# Mutating a nanobody against a PadR-family transcriptional regulator

Target, a bacterial PadR-family transcriptional regulator: MFAKDSGLLQGTLELLVLKTLSWGPMHGYGIASWIETATGDVLRVEEGSLYPALYRMTRKGWITGAWGTSENNRKAKFYALTPDGRREYQEQTTGWQRFAAAVNQAVTSTTAPSWAR

Starting nanobody, numbered sequentially along the chain: QVQLVESGGGSVQAGGSLRLSCAASGSVSSVKVVGWFRQAPGKEREGVAALYIAFDIPYYANSVKGRFTVSLDNAKNTVYLQMNSLKPEDTALYYCAAGESSSGFLGNLSAVDYWGQGTQVTVSA

This is the structural model for those sequences.
């Protein structure tokens, strides 16, 4: 898995966690479920990826955790965006949109480079 | 069982302000989220603002961000909605609401456990 780039996957997962929590607090399973559903099951969110991401994001001050009551009337740890997390969500969304547009522009280009003409 | 009683509705011209109040009573310690919904004639009830109590973090519908502020006076068990820069499209019956679940409030009416009777807000052009 050369340069498989857990960094890119981590950044994408972190953005999607921020997006999930932009609608309200949620527990880990609910976060994973939303991401999988929203991406049409293209992205699988495993515990081995999600909980380390939640830990890192908590340490960065983007999210905070507290015990709450789930829709099944069970205790669960819920996560919510902090003010810093809301700002980070906005910045990462803007950055992603720019990046995705640039990549799409390149892959759909019909202008060959001068060396390939 | 939680009772919610709204007040502070009325008529105002566009650009004006109103402050809604909601007095909560009963078994309020079970409540995890409080907030406001609204329903315009012929439309579905929609979430406006929510405050998740354990976090003290507000959430808002995009249409009201920057104009409305939800707050809680926990000593008085009273939830407020300060509405500034009101527009005619803010005209609706405003409901105080509370939930015992820590998630799913604004986007899911089924997550609301208690409703008030509503207070009318009318914004004229």
């Amino acid at each position: 898995m050369f340069a498989k780039d857990s960094g890119l996957l981590q950044g994408t997962l972190e953005l999607l966690v921020l997006k999930t929590l932009s609608w309200g607090p949620m527990h880990g399973y609910g976060i994973a479920s939303w991401i999988e559903t929203a991406t049409g099951d293209v992205l699988r969110v495993e515990e081995g990826s999600l909980y380390p991401a939640l830990y890192r994001m908590t340490r960065k001050g983007w999210i905070t955790g507290a015990w709450g009551t789930s829709e099944n009337n069970r205790k669960a740890k819920f996560y919510a965006l902090t003010p810093d997390g809301r700002r980070e969500y906005q910045e990462q969304t803007t950055g992603w949109q720019r990046f995705a547009a640039a990549v799409n522009q390149a892959v759909t280009s019909t202008t060959a480079p001068s060396w390939a003409r | 069982q939680v009772q919610l009683v709204e007040s502070g509705g009325g008529s105002v011209q566009a650009g004006g302000s109103l402050r809604l109040s909601c007095a909560a009573s009963g078994s309020v310690s079970s409540v995890k989220v409080v907030g406001w919904f609204r329903q315009a004639p012929g439309k579905e009830r929609e979430g406006v603002a929510a405050l998740y109590i354990a976090f003290d973090i507000p959430y808002y519908a995009n249409s009201v961000k920057g104009r409305f502020t939800v707050s809680l006076d926990n000593a008085k068990n009273t939830v407020y909605l300060q509405m500034n820069s009101l527009k005619p499209e803010d005209t609706a019956l405003y409901y105080c609401a509370a939930g015992e679940s820590s998630s799913g409030f604004l986007g899911n009416l089924s997550a609301v456990d208690y409703w008030g009777q509503g207070t009318q807000v009318t914004v004229s052009a």

All structures and binding outcomes described here were computed, and none was measured.

Design 1. Taken together, Phe55 to Asn in the nanobody's CDR2 and Ser102 to Glu in its CDR3 appeared to disfavor binding. Neither the starting nanobody nor this variant could be placed reliably on the target, so no contact explained the difference. The starting sequence remained the current lead.

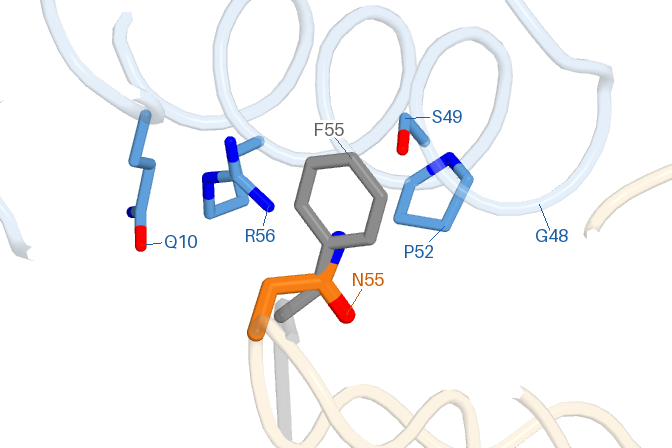
Phe55 to Asn near target Gln10, Pro52 and Arg56, with the old binder laid onto the new pose, the old side chain gray, the new one orange and target residues blue. These views use one predicted model apiece and draw its polar contacts as dashes; the text goes by what most predictions agree on, which may be fewer bonds.

Design 2. Versus the current lead, the variant with Tyr52 to Ile and Phe55 to Tyr, both in CDR2, was probably the weaker binder. Its position was again uncertain, leaving no structural explanation, and it was dropped.

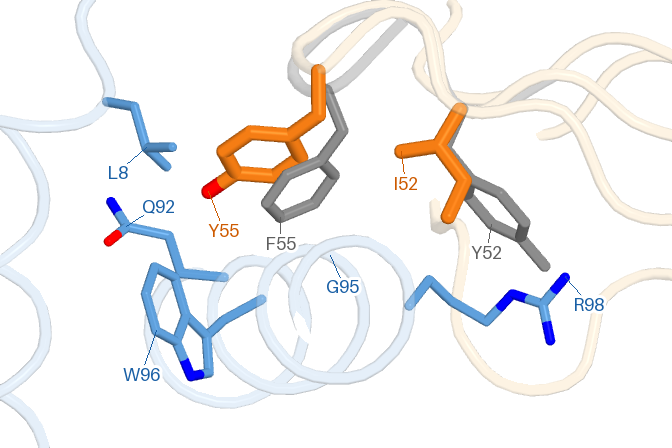
Tyr52 to Ile and Phe55 to Tyr near target Leu8, Trp96 and Arg98, with the old binder laid onto the new pose.

Design 3. Ser102 to Thr was predicted to enhance affinity. A defined complex emerged, in which Thr102 packed against target Phe78 and hydrogen-bonded to the backbone of target Thr69, including a link between the main chains. Threonine keeps serine's hydroxyl and adds a methyl group, which may have steadied the loop against this target strand. This became the current lead.

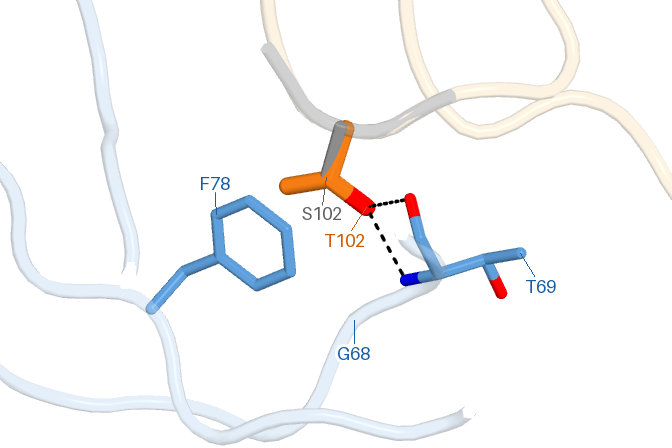
Ser102 to Thr beside target Gly68, Thr69 and Phe78.

Design 4. The modeled complex suggested that Tyr52 to Trp with Ser101 to Thr greatly loosened binding. Tyr52 had rested on target Pro25, and Ser101 in CDR3 had hydrogen-bonded to the backbone of target Thr69 and Glu71. The variant had no dependable placement. Either mutation could have been responsible, and neither was kept.

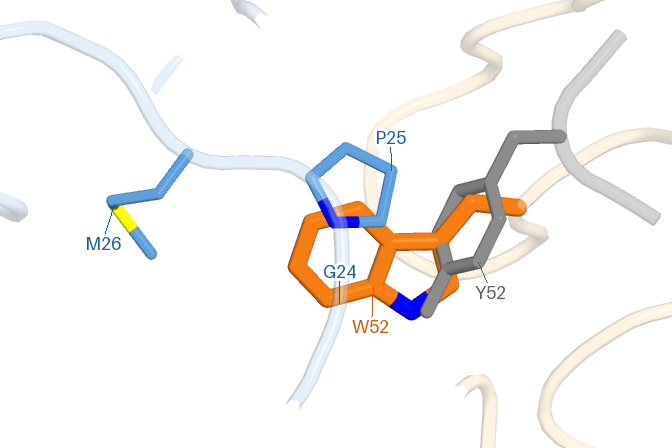
Tyr52 to Trp beside target Gly24, Pro25 and Met26.

Design 5. The computed outcome of Phe55 to Leu was a strongly destabilized complex. The phenyl ring had covered target Pro25 and the strand segments Thr64 to Ala66 and Phe78 to Ala80. With the smaller leucine, the binding mode became uncertain, suggesting that this lead relied on the ring's broad contact. Phe55 stayed.

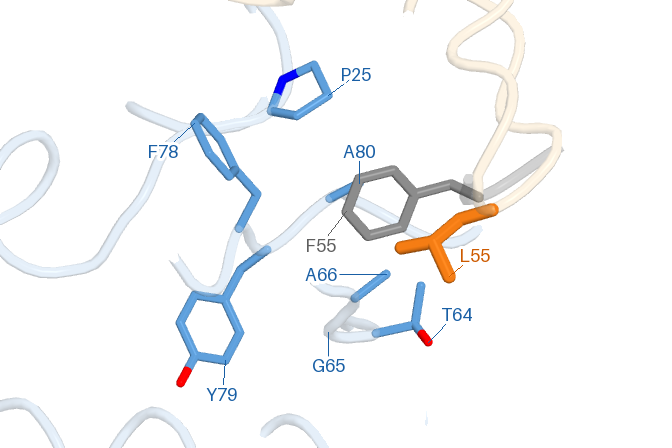
Phe55 to Leu near target Pro25, Ala66 and Phe78, with the variant laid onto the earlier pose.

Design 6. In the model, the variant with Glu100 to Leu and Ser101 to Tyr bound more favorably than the current lead. CDR3 position 100 only grazed target Thr69 before and after. Tyr101 exchanged serine's hydrogen bonds for packing against target Thr69, Ser70, Glu71 and Asn73. The wider contact may have helped, as might removing a negative charge. Both mutations were carried forward.

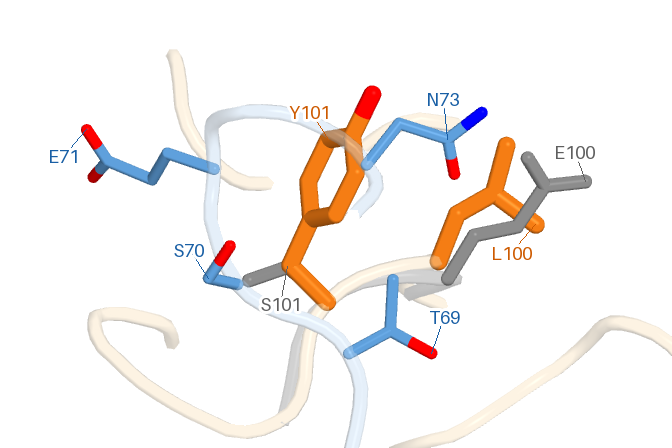
Glu100 to Leu and Ser101 to Tyr with target Thr69, Ser70, Glu71 and Asn73.

Design 7. As a group, Tyr52 to Thr, Tyr59 to His, Tyr101 to Arg and Thr102 to Asn appeared to disfavor binding strongly. All replaced contacting residues, including Tyr59 in CDR2, which had hydrogen-bonded to the backbone of target Leu21 and lain along Ser22 to Pro25. No reliable complex remained, the cause could not be isolated, and the set was rejected.

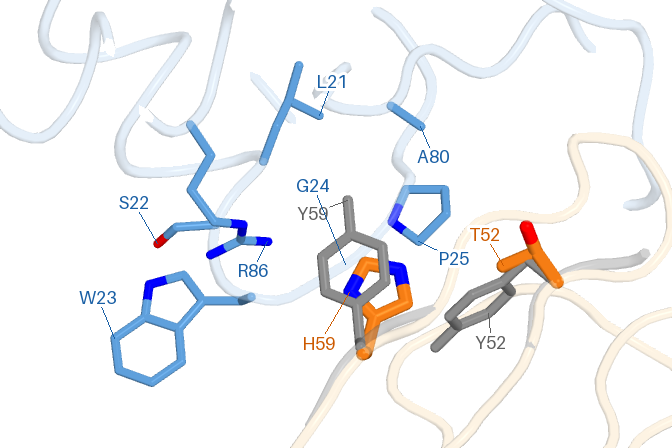
Tyr52 to Thr and Tyr59 to His near target Leu21, Trp23 and Pro25, with the variant laid onto the earlier pose.

Design 8. Versus the current lead, now carrying Leu100 and Tyr101, the Phe55 to Leu variant was probably a much weaker binder. As in design 5, giving up the ring's packing around target Pro25 and Phe78 left the placement uncertain. Phe55 was retained.

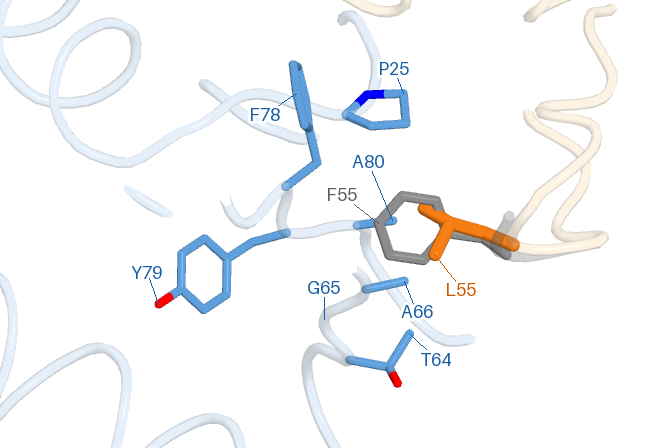
Phe55 to Leu beside target Pro25, Thr64, Ala66 and Phe78.

Design 9. Ser103 to Tyr in CDR3 was predicted to reduce affinity. Serine had only brushed target Pro25, Met26 and Phe78, whereas tyrosine packed against Met26, Ser70, Glu71 and Phe78 and hydrogen-bonded to Glu71. These richer contacts did not explain the decline, and the mutation was set aside.

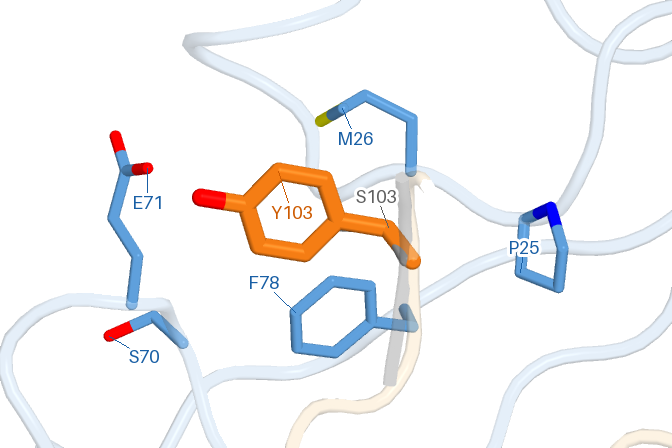
Ser103 to Tyr beside target Met26, Ser70, Glu71 and Phe78.

Design 10. Modeling suggested that Thr102 to Trp greatly loosened binding. Threonine had fitted against target Gly68 and Phe78 while bonding to the Thr69 backbone. The bulky indole perhaps could not preserve that arrangement, and the variant found no clear position. The current lead stood.

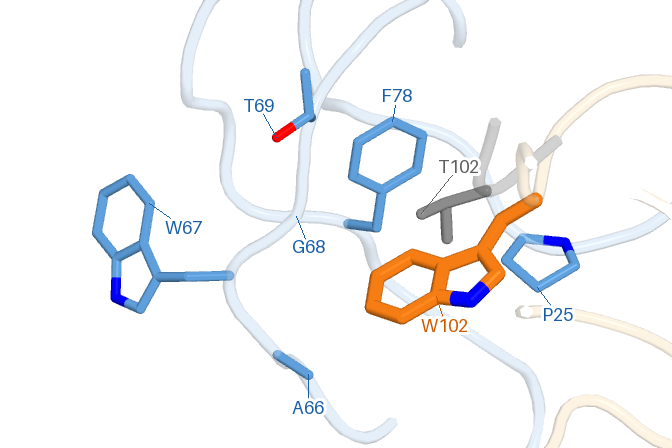
Thr102 to Trp beside target Trp67, Gly68, Thr69 and Phe78.

Design 11. The expected outcome of Tyr101 to Ser with Thr102 to Tyr was a less stable complex. Both replaced residues had gripped the target around Thr69, and without them the binding mode was unresolved. Their separate effects were unknown, and neither mutation was adopted.

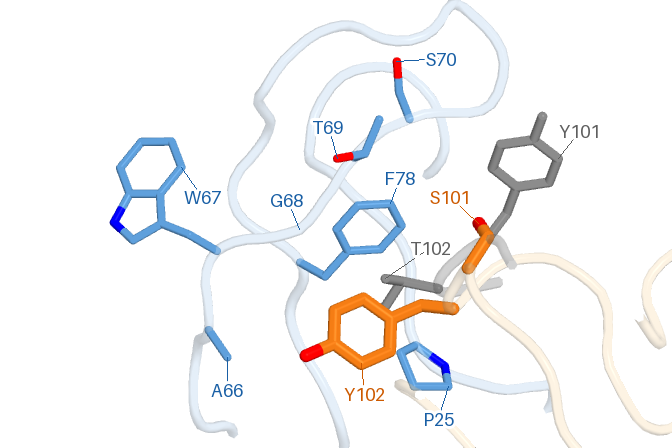
Tyr101 to Ser and Thr102 to Tyr beside target Gly68, Thr69, Ser70 and Phe78.

Design 12. In the model, the Leu100 to Lys variant bound about as favorably as the current lead. Lysine, like leucine, scarcely reached target Thr69, which probably explained why a new charge mattered so little. Leu100 stayed.

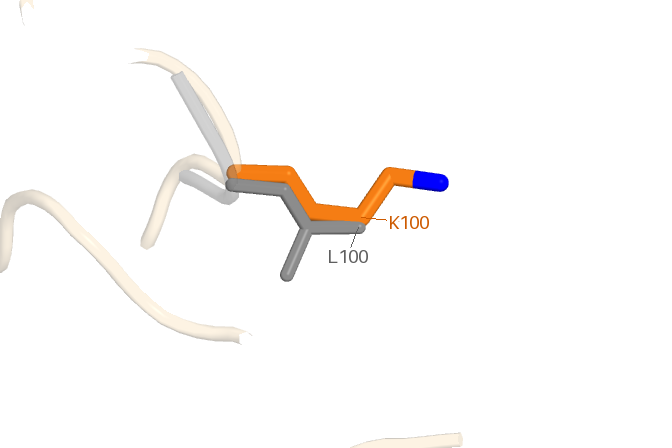
Leu100 to Lys, with no target residue close enough to be drawn.

Design 13. Taken together, Ala54 to Gly in CDR2 and Thr102 to Phe appeared to disfavor binding. Gly54 lost alanine's faint contact with target Ala66 and Trp67. Phe102 still packed against target Gly68 and Phe78, but the hydrogen bonds to Thr69 disappeared, a plausible cost. Elsewhere, nanobody Ile57 gained contact with target Leu81, Pro83 and Arg86, while nanobody Phe55 lost target Tyr79. The pair was discarded.

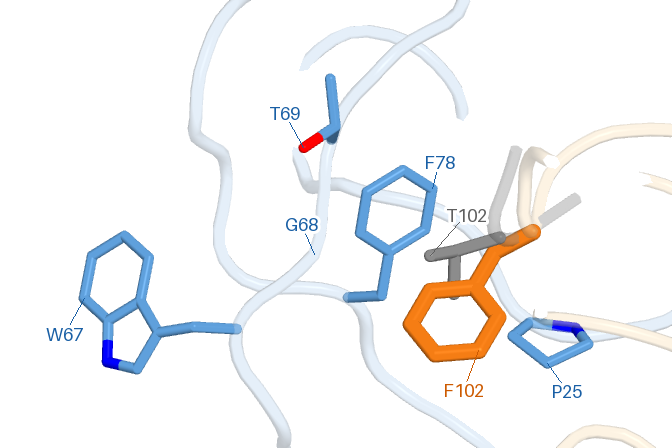
Thr102 to Phe beside target Trp67, Gly68, Thr69 and Phe78.

Design 14. Versus the current lead, the Thr102 to Leu variant was probably a far weaker binder. It could not be positioned reliably and was dropped. Leucine is much smaller than tryptophan but also lacks threonine's hydroxyl, hinting that polar contact with the target Thr69 backbone mattered.

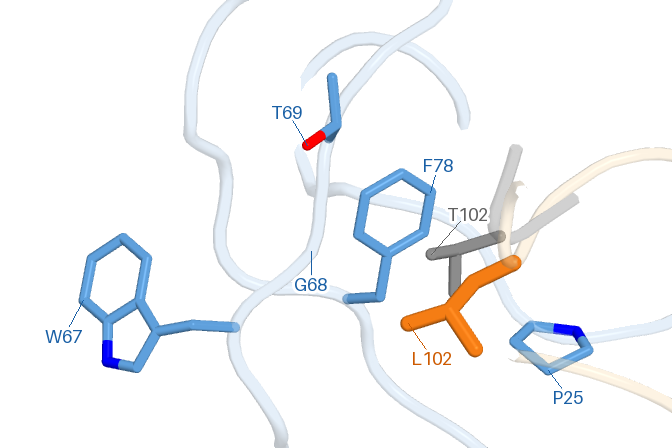
Thr102 to Leu beside target Pro25, Gly68, Thr69 and Phe78.

Design 15. Phe55 to Tyr with Tyr59 to Asp was predicted to reduce affinity sharply. The first added a hydroxyl to a closely packed ring, and the second replaced the ring lying along target Ser22 to Pro25 with a short, charged group. Either might have caused the loss of a defined complex, and neither was kept.

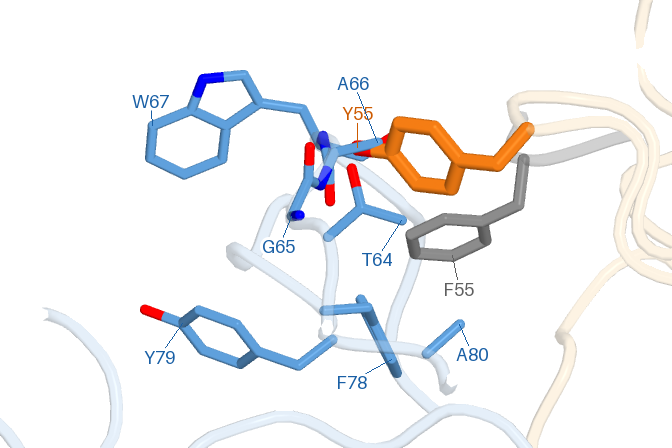
Phe55 to Tyr near target Thr64, Ala66 and Phe78, with the variant laid onto the earlier pose.

Design 16. Modeling suggested that Thr102 to Phe alone greatly loosened binding. Unlike design 13, this variant had no dependable placement, so Gly54 apparently softened the damage there, for reasons the contacts did not reveal. Thr102, with its bonds to target Thr69, was retained.

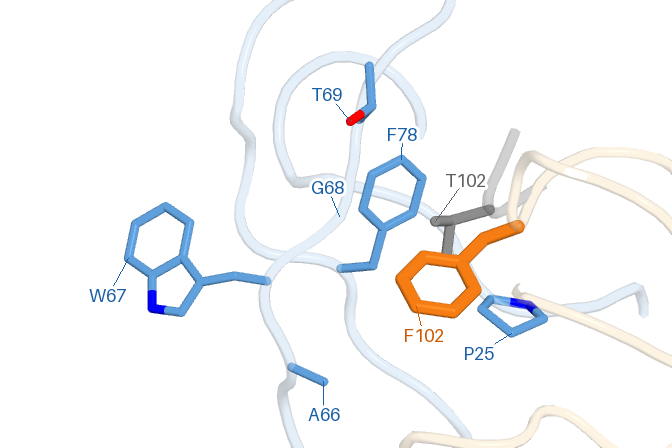
Thr102 to Phe beside target Ala66, Gly68, Thr69 and Phe78.

Design 17. The computed outcome of Phe55 to Leu, Tyr101 to Ser, Thr102 to Glu and Ser103 to Tyr was a greatly stabilized complex. Leu55 kept phenylalanine's target contacts except Tyr79. Ser101 gave up tyrosine's wider packing but hydrogen-bonded to the target Thr69 backbone. Glu102 also bonded to that backbone and packed against target Gly68 and Phe78, although the link between main chains was lost. Tyr103 turned serine's light touch into packing against target Met26, Glu71 and Phe78. Nanobody Ile57 gained target Thr64 and Ala80, and nanobody Tyr59 also reached Ala80.

Leu55 and Tyr103 had each been unfavorable alone, so the mutations seemed to depend on one another. Perhaps shrinking residue 101 let Tyr103 take over the contact with target Glu71, but no single mutation could be credited. All were carried forward.

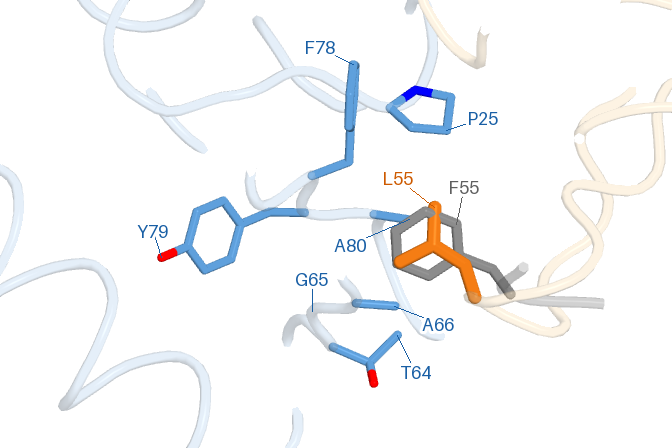
Phe55 to Leu beside target Pro25, Thr64, Ala66, Phe78 and Ala80.

Design 17 was the best overall, predicted to bind far better than the start, with moderate confidence in its interface. It differed from the start at Leu55, Leu100, Glu102 and Tyr103.

Final nanobody: QVQLVESGGGSVQAGGSLRLSCAASGSVSSVKVVGWFRQAPGKEREGVAALYIALDIPYYANSVKGRFTVSLDNAKNTVYLQMNSLKPEDTALYYCAAGLSEYGFLGNLSAVDYWGQGTQVTVSA

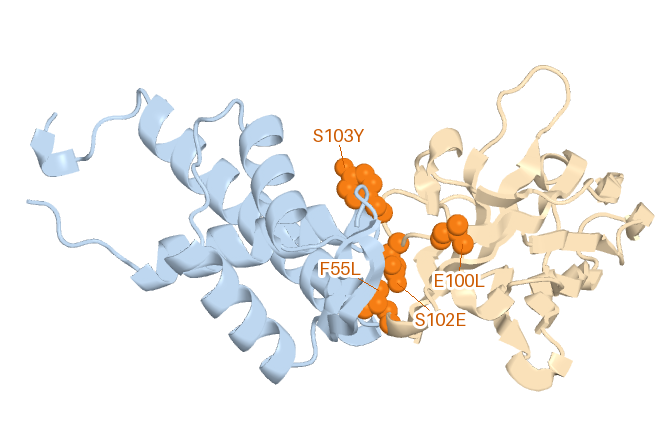
The whole final complex, with the target pale blue, the binder pale orange and side chains that differ from the start as orange spheres.

Against this target, the predictions favor a CDR2 that covers the surface around target Pro25, Thr64 to Ala66, Phe78 and Ala80. Nanobody position 55 suits a hydrophobic side chain, with leucine preferred only alongside the final CDR3 and supported by Ile57. Tyr52 packs on target Pro25, while Tyr59 adds packing and hydrogen bonds to the backbone of target Leu21 and Leu81. Both tyrosines seem worth keeping, although neither was mutated alone.

In CDR3, the predictions favor hydrogen bonding to the target Thr69 backbone and packing on Phe78. Position 102 did this with threonine or, in the final combination, glutamate, though polarity alone was no guarantee. The best arrangement placed a small Ser101 and an aromatic Tyr103 on either side, while position 100 tolerated leucine or lysine. The predictions argue against leucine or aromatic residues at 102, and against introducing Leu55 or Tyr103 in isolation. Nanobody framework Lys65 also lies near the like-charged target Arg86, a possible repulsion that remained untested.